Client: The target is a helix-turn-helix domain protein: MPAHSPKFLFGKSIRTLREERGYSQEELAERAGLHRNYVGGIERGERNVGLENIVKLAKALSVKSRDLFESLP
The starting antibody Fv is: VH: QVQLVQSGAEVKKPGSSVKVSCKASGYTYRNLIINWVRQAPGQGLEWMGEIDLYYGNTYYNEKFKAKATITADKSTSTAYMELSSLRSEDTAVYYCARRGGGRIIGFAYWGQGTTVTVSS VL: DIQMTQSPSSLSASVGDRVTITCRASQDISKYLNWYQQKPGKAPKLLIYYADKLQSGVPSRFSGSGSGTDFTFTISSLQPEDIATYFCQQKGRFSWTFGGGTKVEIK

Computed backbone of the complex, before any changes:
């Protein structure tokens, strides 16, 4: 595994918060108004997530947007 | 510290409505949701629904979707649950509850309960 | 829809006895199962989360185990203060479900 990219670190944060709430990727996607495959790609670090979708994820996870970035530089 | 303080007991007539409050104090990092749970006399626990205190989004147990309306006042950190068209079978203790932080999935914090009695 | 079957519905045991309560899920729920104690007139108290993790401040005589569909809650040596009703709880999709409860009494 190369040095942790921003996409990887963000994806890990999303997965951690989702699992802490007991949500499946499908439930998180439905809560966020996103496609399940997109959520899966985010968690694997495969997506460069836009600002609007970041806010949708924060709302769906019931955290403030800044909480999604604790592991990023 | 995290505390959930609920409004006092209510005695209501059939056909009326009641609004129960749950004030959250103490900061629960990365956990904005309040859950509502009912317990009829001598019965088990039933999850009724949840609300995000900051964003306001709600999810309901389908069984209670027509009976309960869950709202929040972000400025006071207070969740509300209104029960409509009360019947005798709505007599129960109503709790608010909140998940623990981090990997604590279970409801670590509970309000003291609000007894709602529906009698003619 | 995930159904939870909790057994027994009640039991009587002596102080010092080992007490075992089970919950079965209608489908695989991994380890997303919690255990609560409720004394009369009081709110439930979380004892065990994620099947086998002991909540802070809970005595070590309480334990949980299991994964998938079959879960066990154990009190290794029953104490007088353990008289209560015990509930399991699981996380479903957009919902939470409690087991029917087990009333524990002292003989």
């Amino acid at each position: 595994m190369p040095a942790h990219s921003p996409k990887f670190l963000f994806g890990k944060s999303i997965r951690t918060l989702r699992e802490e709430r007991g949500y499946s990727q499908e439930e998180l996607a439905e809560r966020a108004g996103l496609h399940r495959n997109y959520v899966g790609g985010i968690e694997r670090g495969e997506r460069n997530v836009g600002l609007e979708n970041i806010v949708k994820l924060a709302k769906a996870l019931s955290v403030k947007s800044r909480d999604l970035f604790e592991s990023l530089p | 510290q995290v505390q959930l303080v609920q409004s006092g007991a209510e005695v209501k007539k059939p056909g009326s409505s009641v609004k129960v409050s749950c004030k959250a104090s103490g900061y629960t990092y990365r956990n904005l949701i309040i859950n509502w749970v009912r317990q009829a006399p001598g019965q088990g626990l039933e999850w009724m629904g949840e609300i995000d205190l900051y964003y306001g989004n709600t999810y309901y147990n389908e069984k209670f979707k027509a009976k309960a309306t869950i709202t929040a006042d972000k400025s006071t950190s207070t969740a509300y649950m209104e029960l409509s068209s009360l019947r005798s079978e709505d007599t129960a203790v109503y709790y608010c509850a909140r998940r623990g932080g981090g990997r604590i999935i279970g409801f670590a914090y509970w309000g003291q309960g609000t007894t709602v009695t529906v009698s003619s | 829809d995930i159904q939870m079957t909790q057994s027994p519905s009640s039991l009587s045991a002596s102080v010092g006895d080992r007490v075992t309560i089970t919950c079965r899920a209608s489908q695989d729920i991994s380890k997303y199962l919690n255990w609560y104690q409720q004394k009369p007139g009081k709110a439930p108290k979380l004892l065990i989360y994620y099947a086998d993790k002991l909540q802070s401040g809970v005595p070590s005589r309480f334990s949980g185990s299991g994964s998938g569909t079959d879960f066990t809650f154990t009190i290794s040596s029953l104490q007088p203060e353990d008289i209560a009703t015990y509930f399991c709880q699981q996380k479903g999709r957009f919902s939470w479900t409690f087991g029917g409860g087990t009333k524990v009494e002292i003989k």
Where do they meet?

Consultant: The heavy chain (HC) covers the target's E20, R21, A58 to K64, and E70. The light chain (LC) faces its acidic E26, E27 and E30, and both reach R31. Antibody residues carry HC or LC, with sequential numbering along each chain; unlabelled residues are the target's. Every structure and effect here comes from comparing computed models, not from measurement.

Client: What does HC I33L + Y55V do in the first round?

Consultant: HC I33 touches S62, while HC Y55 lies against A58, K59 and S62 and hydrogen-bonds to the V63 backbone. The pair comes out far behind in the prediction, with no reliable pose. Valine probably cannot replace tyrosine's reach and hydroxyl.

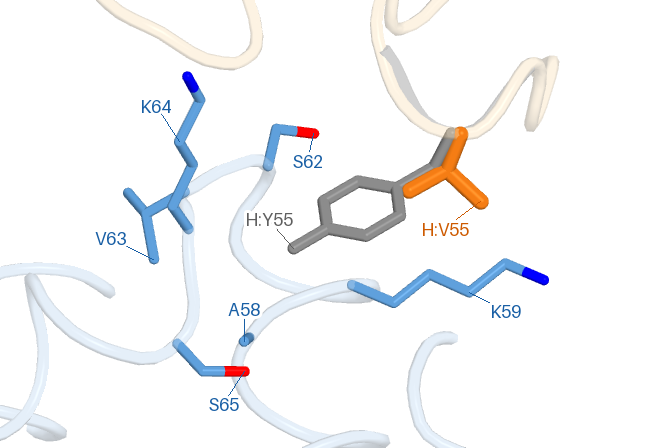
HC Y55V overlaid on the earlier pose near K59 and V63, with old side chain gray, new orange and target blue. Throughout, dashed lines are the polar contacts of just the one model drawn; the text goes by what most predictions agree on, which may be fewer bonds.

Client: And HC R30F + N31G + D52E + Y55H?

Consultant: HC R30 pairs with E70, HC N31 grazes R21, and HC D52 and HC Y55 hydrogen-bond to S62 and V63 respectively. This is predicted to be strongly deleterious. The pose is uncertain, perhaps because several polar anchors change together.

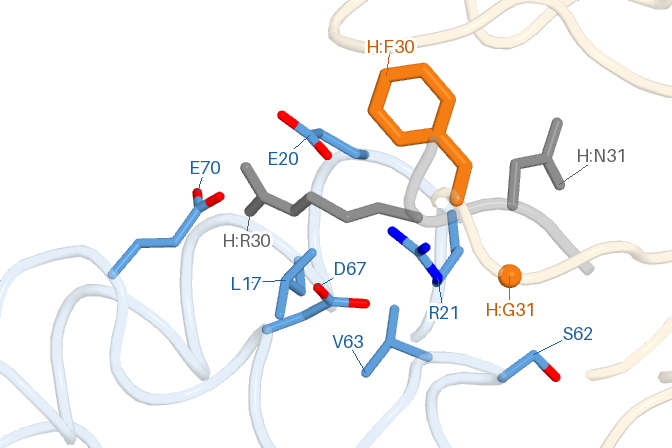
HC R30F + N31G overlaid on the earlier pose near R21 and E70.

Client: What about HC R99H + I105N with LC K91Q + R93K?

Consultant: The original HC residues contact E20 and R21; the LC pair forms salt bridges with E26, E27 and E30. The variant falls far behind in the prediction and lacks a dependable pose. Less positive charge facing those glutamates may contribute.

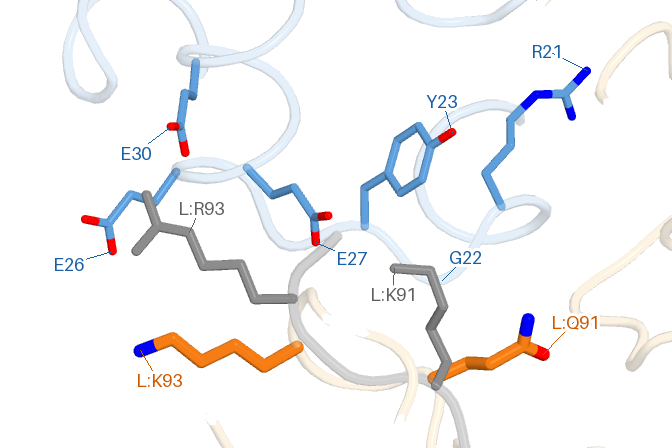
LC K91Q + R93K near E26, E27 and E30.

Client: HC R30S + G102R?

Consultant: HC R30 touches L17, V63 and D67 besides bridging to E70; HC G102 skims E20. The predicted effect is neutral, so neither is kept. HC R102 takes over the E70 bridge, possibly offsetting what serine loses.

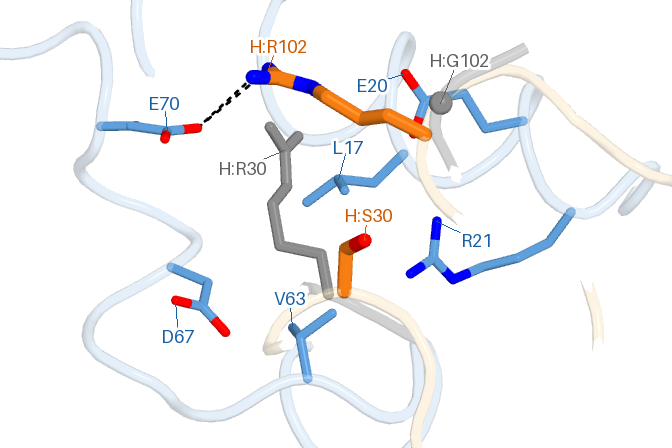
HC R30S + G102R near E20, D67 and E70.

Client: HC Y29F + D52S + I105P with LC K91R?

Consultant: In order, the old residues engage E70, S62, E20 and E27. The set comes out behind in the prediction. The S62 hydrogen bond and E27 bridge survive, so the likelier costs are HC F29 leaving E70 and HC P105 withdrawing from E20.

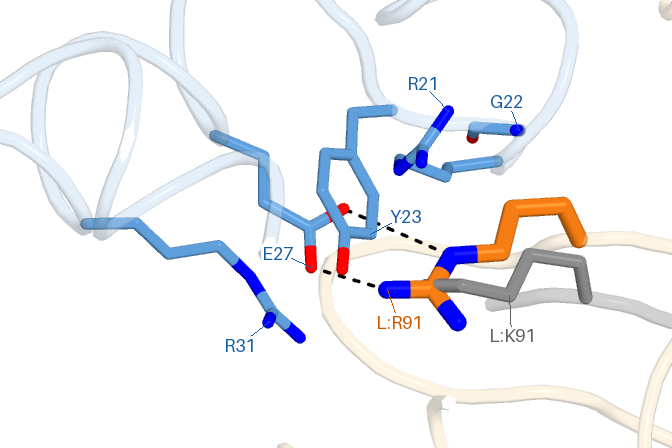
LC K91R near Y23, E27 and R31.

Client: HC Y29I + LC F94T?

Consultant: HC Y29 hydrogen-bonds to E70, and LC F94 rests across E27, E30 and R31. Replacing both is predicted to be strongly deleterious. No trustworthy pose emerges, plausibly because aromatic surface disappears at both ends of the site.

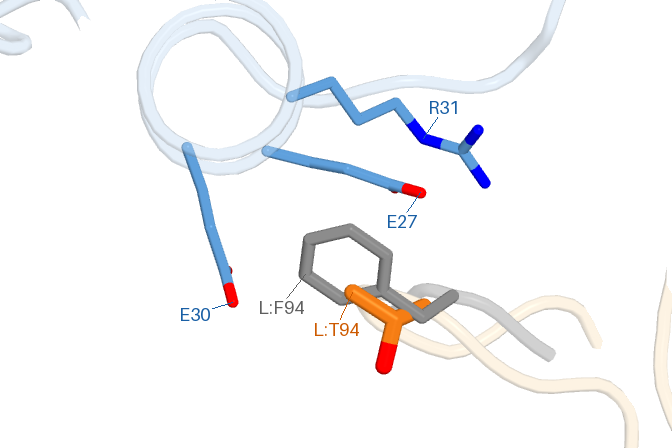
LC F94T near E27, E30 and R31.

Client: HC L32Y + G102E?

Consultant: HC L32, in CDR-H1, touches S62 and V63; HC G102 skims E20. This comes out ahead in the prediction and becomes the template, the design that further substitutions build on. HC Y32 keeps the packing and adds a backbone hydrogen bond to S62. It seems the likelier contributor, since HC E102 sits near the like-charged E20.

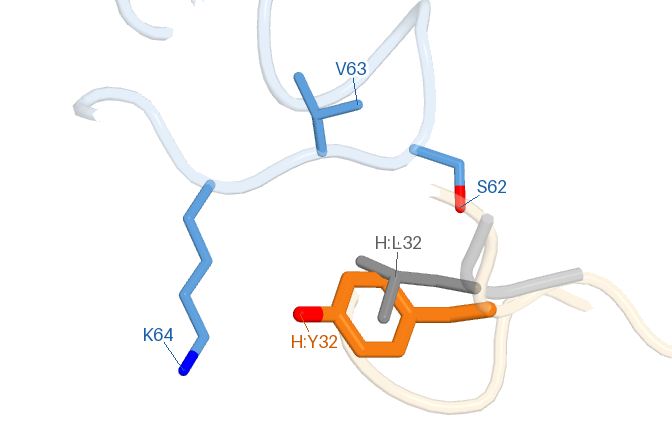
HC L32Y near S62, V63 and K64.

Client: From there, HC Y32N + R103G?

Consultant: HC Y32 covers S62 and V63, and HC R103 leans on E20. The change is predicted to be deleterious. Asparagine hydrogen-bonds to the S62 backbone, but both positions lose packing, suggesting that a polar contact is insufficient.

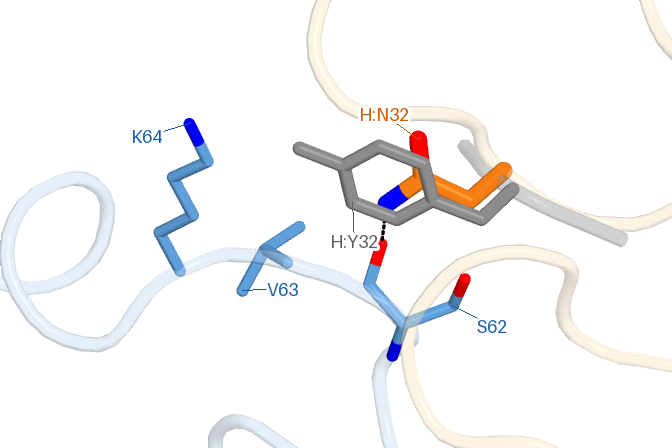
HC Y32N near S62 and V63.

Client: HC R30I + Y32R + Y54F + R103M?

Consultant: These positions contact E70, S62, K64 and E20, respectively. The variant lands far behind in the prediction, its placement unresolved. Losing the E70 bridge while bringing arginine near K64 could be responsible.

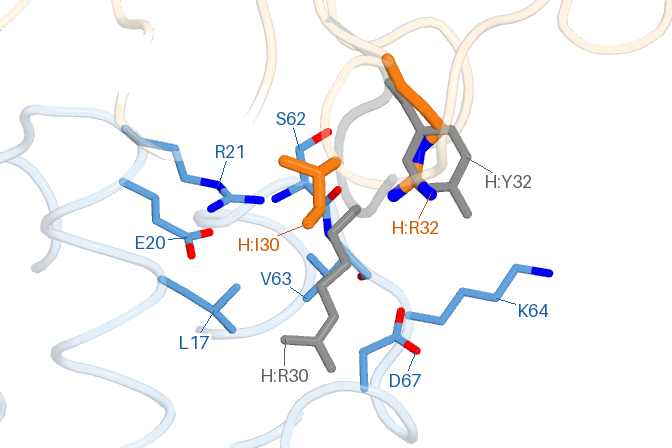
HC R30I + Y32R near R21, S62 and K64.

Client: How does HC D52S + R99H fare?

Consultant: HC D52 hydrogen-bonds to S62, and HC R99 in CDR-H3 sits near R21, another positive charge. The pair is predicted to be beneficial and joins the template. Serine keeps the bond, while histidine and HC I33 settle against R21. Reduced repulsion is a plausible reason, although both substitutions appear in earlier losing combinations and neither is tested alone.

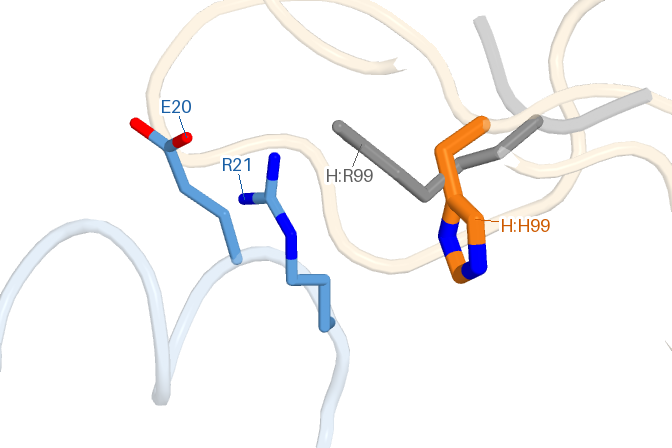
HC R99H near E20 and R21.

Client: HC G101H + E102G + I105V + G106A?

Consultant: Within this CDR-H3 stretch, HC I105 touches E20, HC E102 grazes it, and the glycines make no lasting contact. The set comes out ahead in the prediction and is carried forward. HC V105 lies against R21 and G22, and HC R103 gains a salt bridge to E19. HC H101 and HC A106 stay off the target, so the loop may simply sit better.

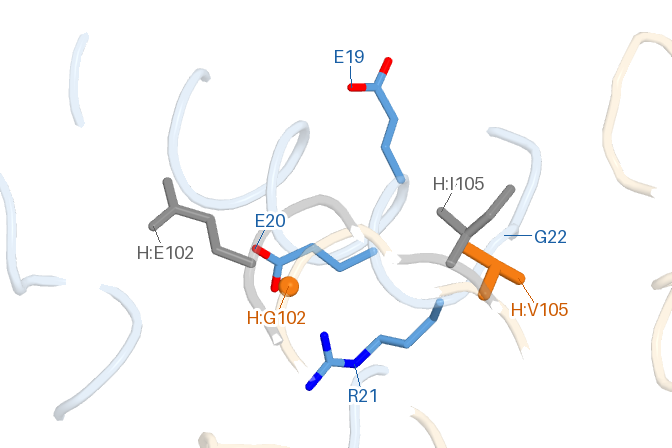
HC I105V + E102G near E19 to G22.

Client: HC G102A + LC R93F?

Consultant: HC G102 hardly reaches E20, while LC R93 bridges to E26 and E30. This round is predicted to be neutral, leaving the template unchanged. Phenylalanine lies along E26, E27 and E30, so packing may compensate for the lost charge pairs.

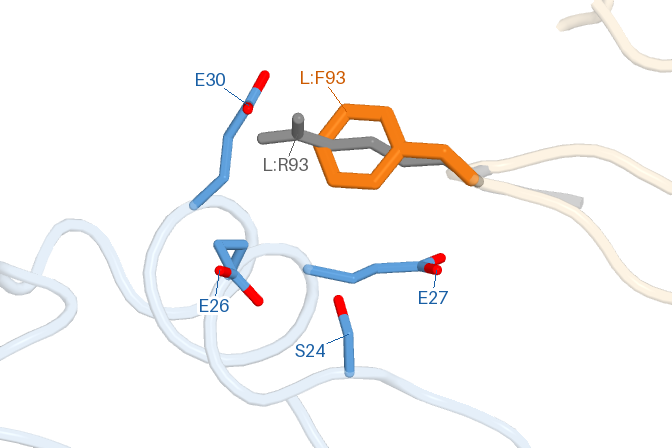
LC R93F near E26, E27 and E30.

Client: HC E50D + G102W?

Consultant: HC E50 in CDR-H2 pairs with R31; HC G102 is peripheral. They come out level in the prediction and are not adopted. Aspartate preserves the bridge and tryptophan only brushes E20. New HC Y59 contacts with E27 and E30 may balance losses at E19 and K59.

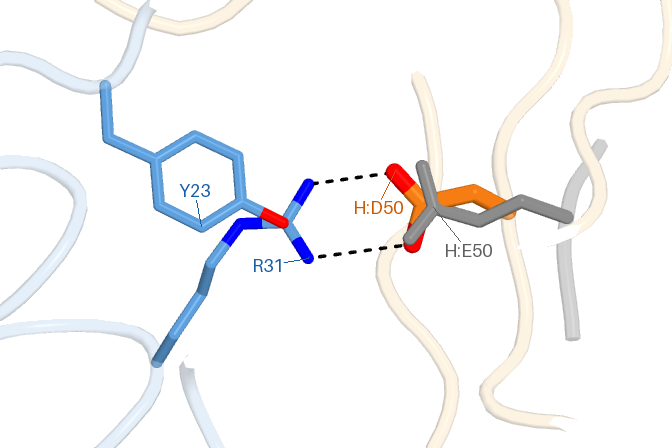
HC E50D near Y23 and R31.

Client: HC E50S + Y59R?

Consultant: Both old residues hold R31, by charge and packing respectively. The prediction puts this far behind. HC R59 bridges to E30, but HC S50 makes no stable contact and LC F94 loses its backbone bond to E27. The new bridge apparently cannot repay releasing R31.

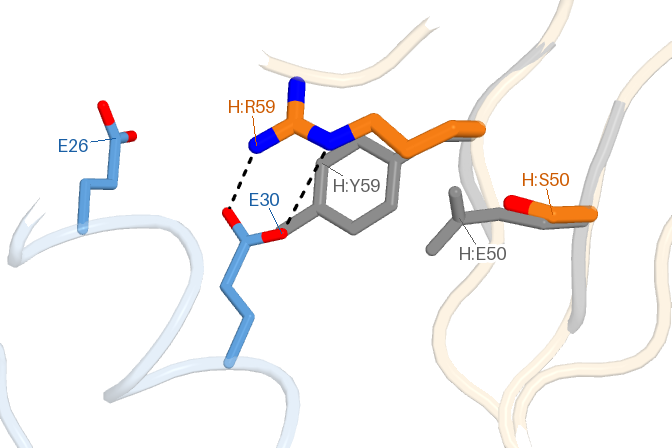
HC Y59R + E50S near E26 and E30, with the old binder overlaid on the new pose.

Client: HC Y32D + I33L + R103G + V105P?

Consultant: HC Y32 spans S62 to K64, HC I33 touches S62, HC R103 holds E19, and HC V105 meets R21 and G22. The combination is predicted to be strongly deleterious. Leucine still contacts S62, but the other three only graze the target, probably loosening two loops at once.

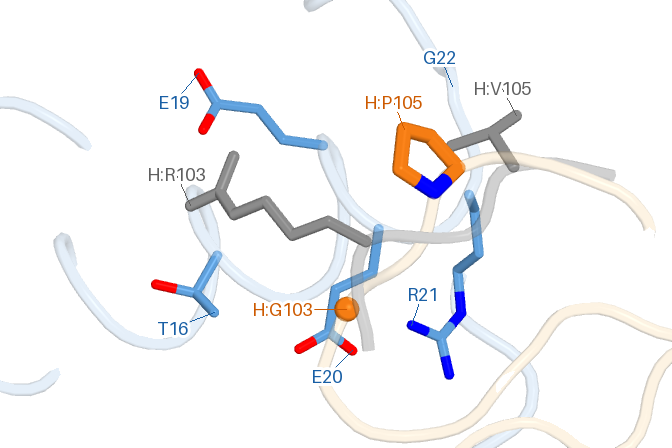
HC V105P + R103G near E19 to G22.

Client: HC R30L + LC F94L?

Consultant: HC R30 now bridges to both E20 and E70; LC F94 covers E27, E30 and R31. This comes out behind in the prediction. LC L94 retains those contacts, whereas HC L30 keeps only D67, pointing to the lost arginine as the likely cost.

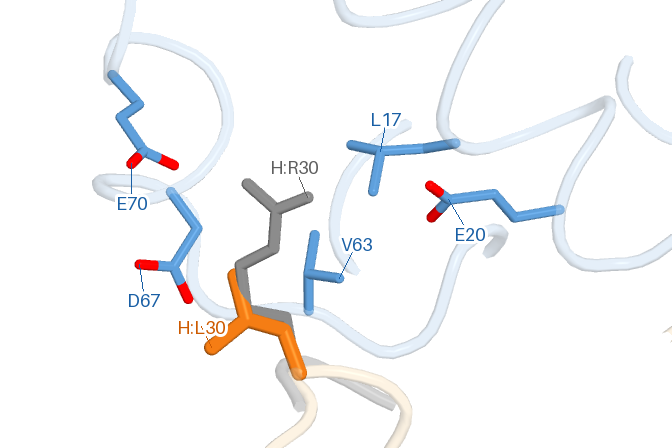
HC R30L near E20, D67 and E70.

Client: HC R30Y + Y32L?

Consultant: The arginine pairs with E20 and E70, and the tyrosine spans S62 to K64. Exchanging them is predicted to be deleterious. HC Y30 hydrogen-bonds to E70 without a charge, and HC L32 reaches only S62; either loss could matter.

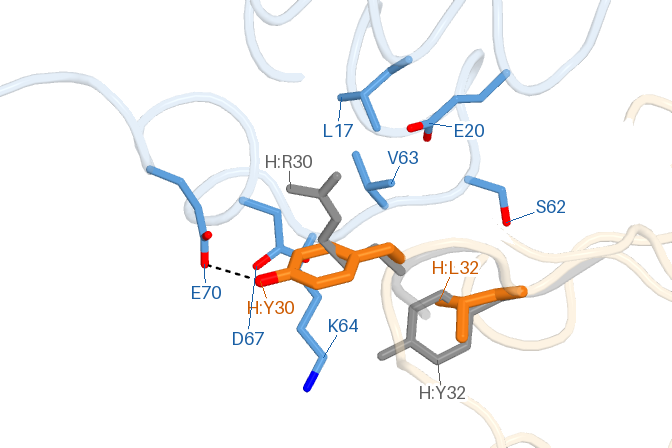
HC R30Y + Y32L near E20, S62 and E70.

Client: HC Y32N + V105P?

Consultant: HC Y32 rests on S62 to K64, and HC V105 on R21 and G22. The pair comes out far behind in the prediction. Both replacements scarcely meet the target, suggesting again that close packing matters here.

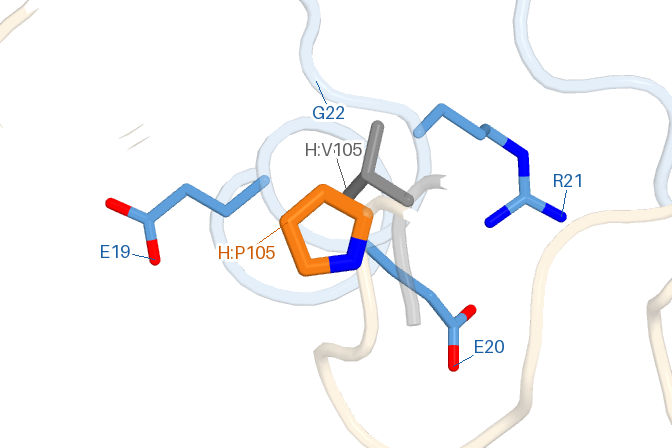
HC V105P near E19 to G22.

Client: Which design is best overall?

Consultant: The template carrying HC L32Y + D52S + R99H + G101H + I105V + G106A, with HC G102 restored and LC unchanged. It comes out far ahead of the start in the prediction, with a confidently modelled interface.
Its sequence is: VH: QVQLVQSGAEVKKPGSSVKVSCKASGYTYRNYIINWVRQAPGQGLEWMGEISLYYGNTYYNEKFKAKATITADKSTSTAYMELSSLRSEDTAVYYCARHGHGRIVAFAYWGQGTTVTVSS VL: DIQMTQSPSSLSASVGDRVTITCRASQDISKYLNWYQQKPGKAPKLLIYYADKLQSGVPSRFSGSGSGTDFTFTISSLQPEDIATYFCQQKGRFSWTFGGGTKVEIK

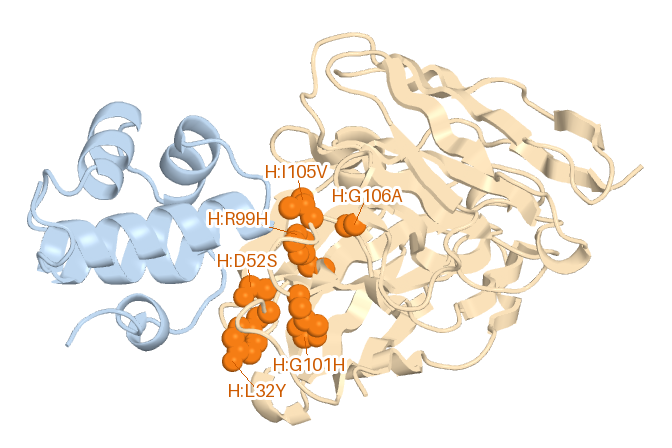
The final complex, target pale blue and binder pale orange, with side chains differing from the start as orange spheres.

Client: What does this target want from a binder?

Consultant: The predictions favor tyrosines at HC 32 and HC 55 against the loop around S62, with a small hydrogen-bonding residue at HC 52. They favor complementary charges: arginine at HC 30 for E20 and E70, arginine at HC 103 for E19, and an acid at HC 50 for R31, supported by HC Y59. Near R21, histidine at HC 99 and valine at HC 105 fit well. LC K91 and LC F94 cover the acidic helix, where LC 93 accepts arginine or phenylalanine. HC 102 tolerates varied side chains.

Because substitutions come in groups, individual preferences remain inferences. With that caution, avoid proline at HC 105, short polar residues at HC 32, replacing HC Y55, and leaving R31 or E70 without a charged partner.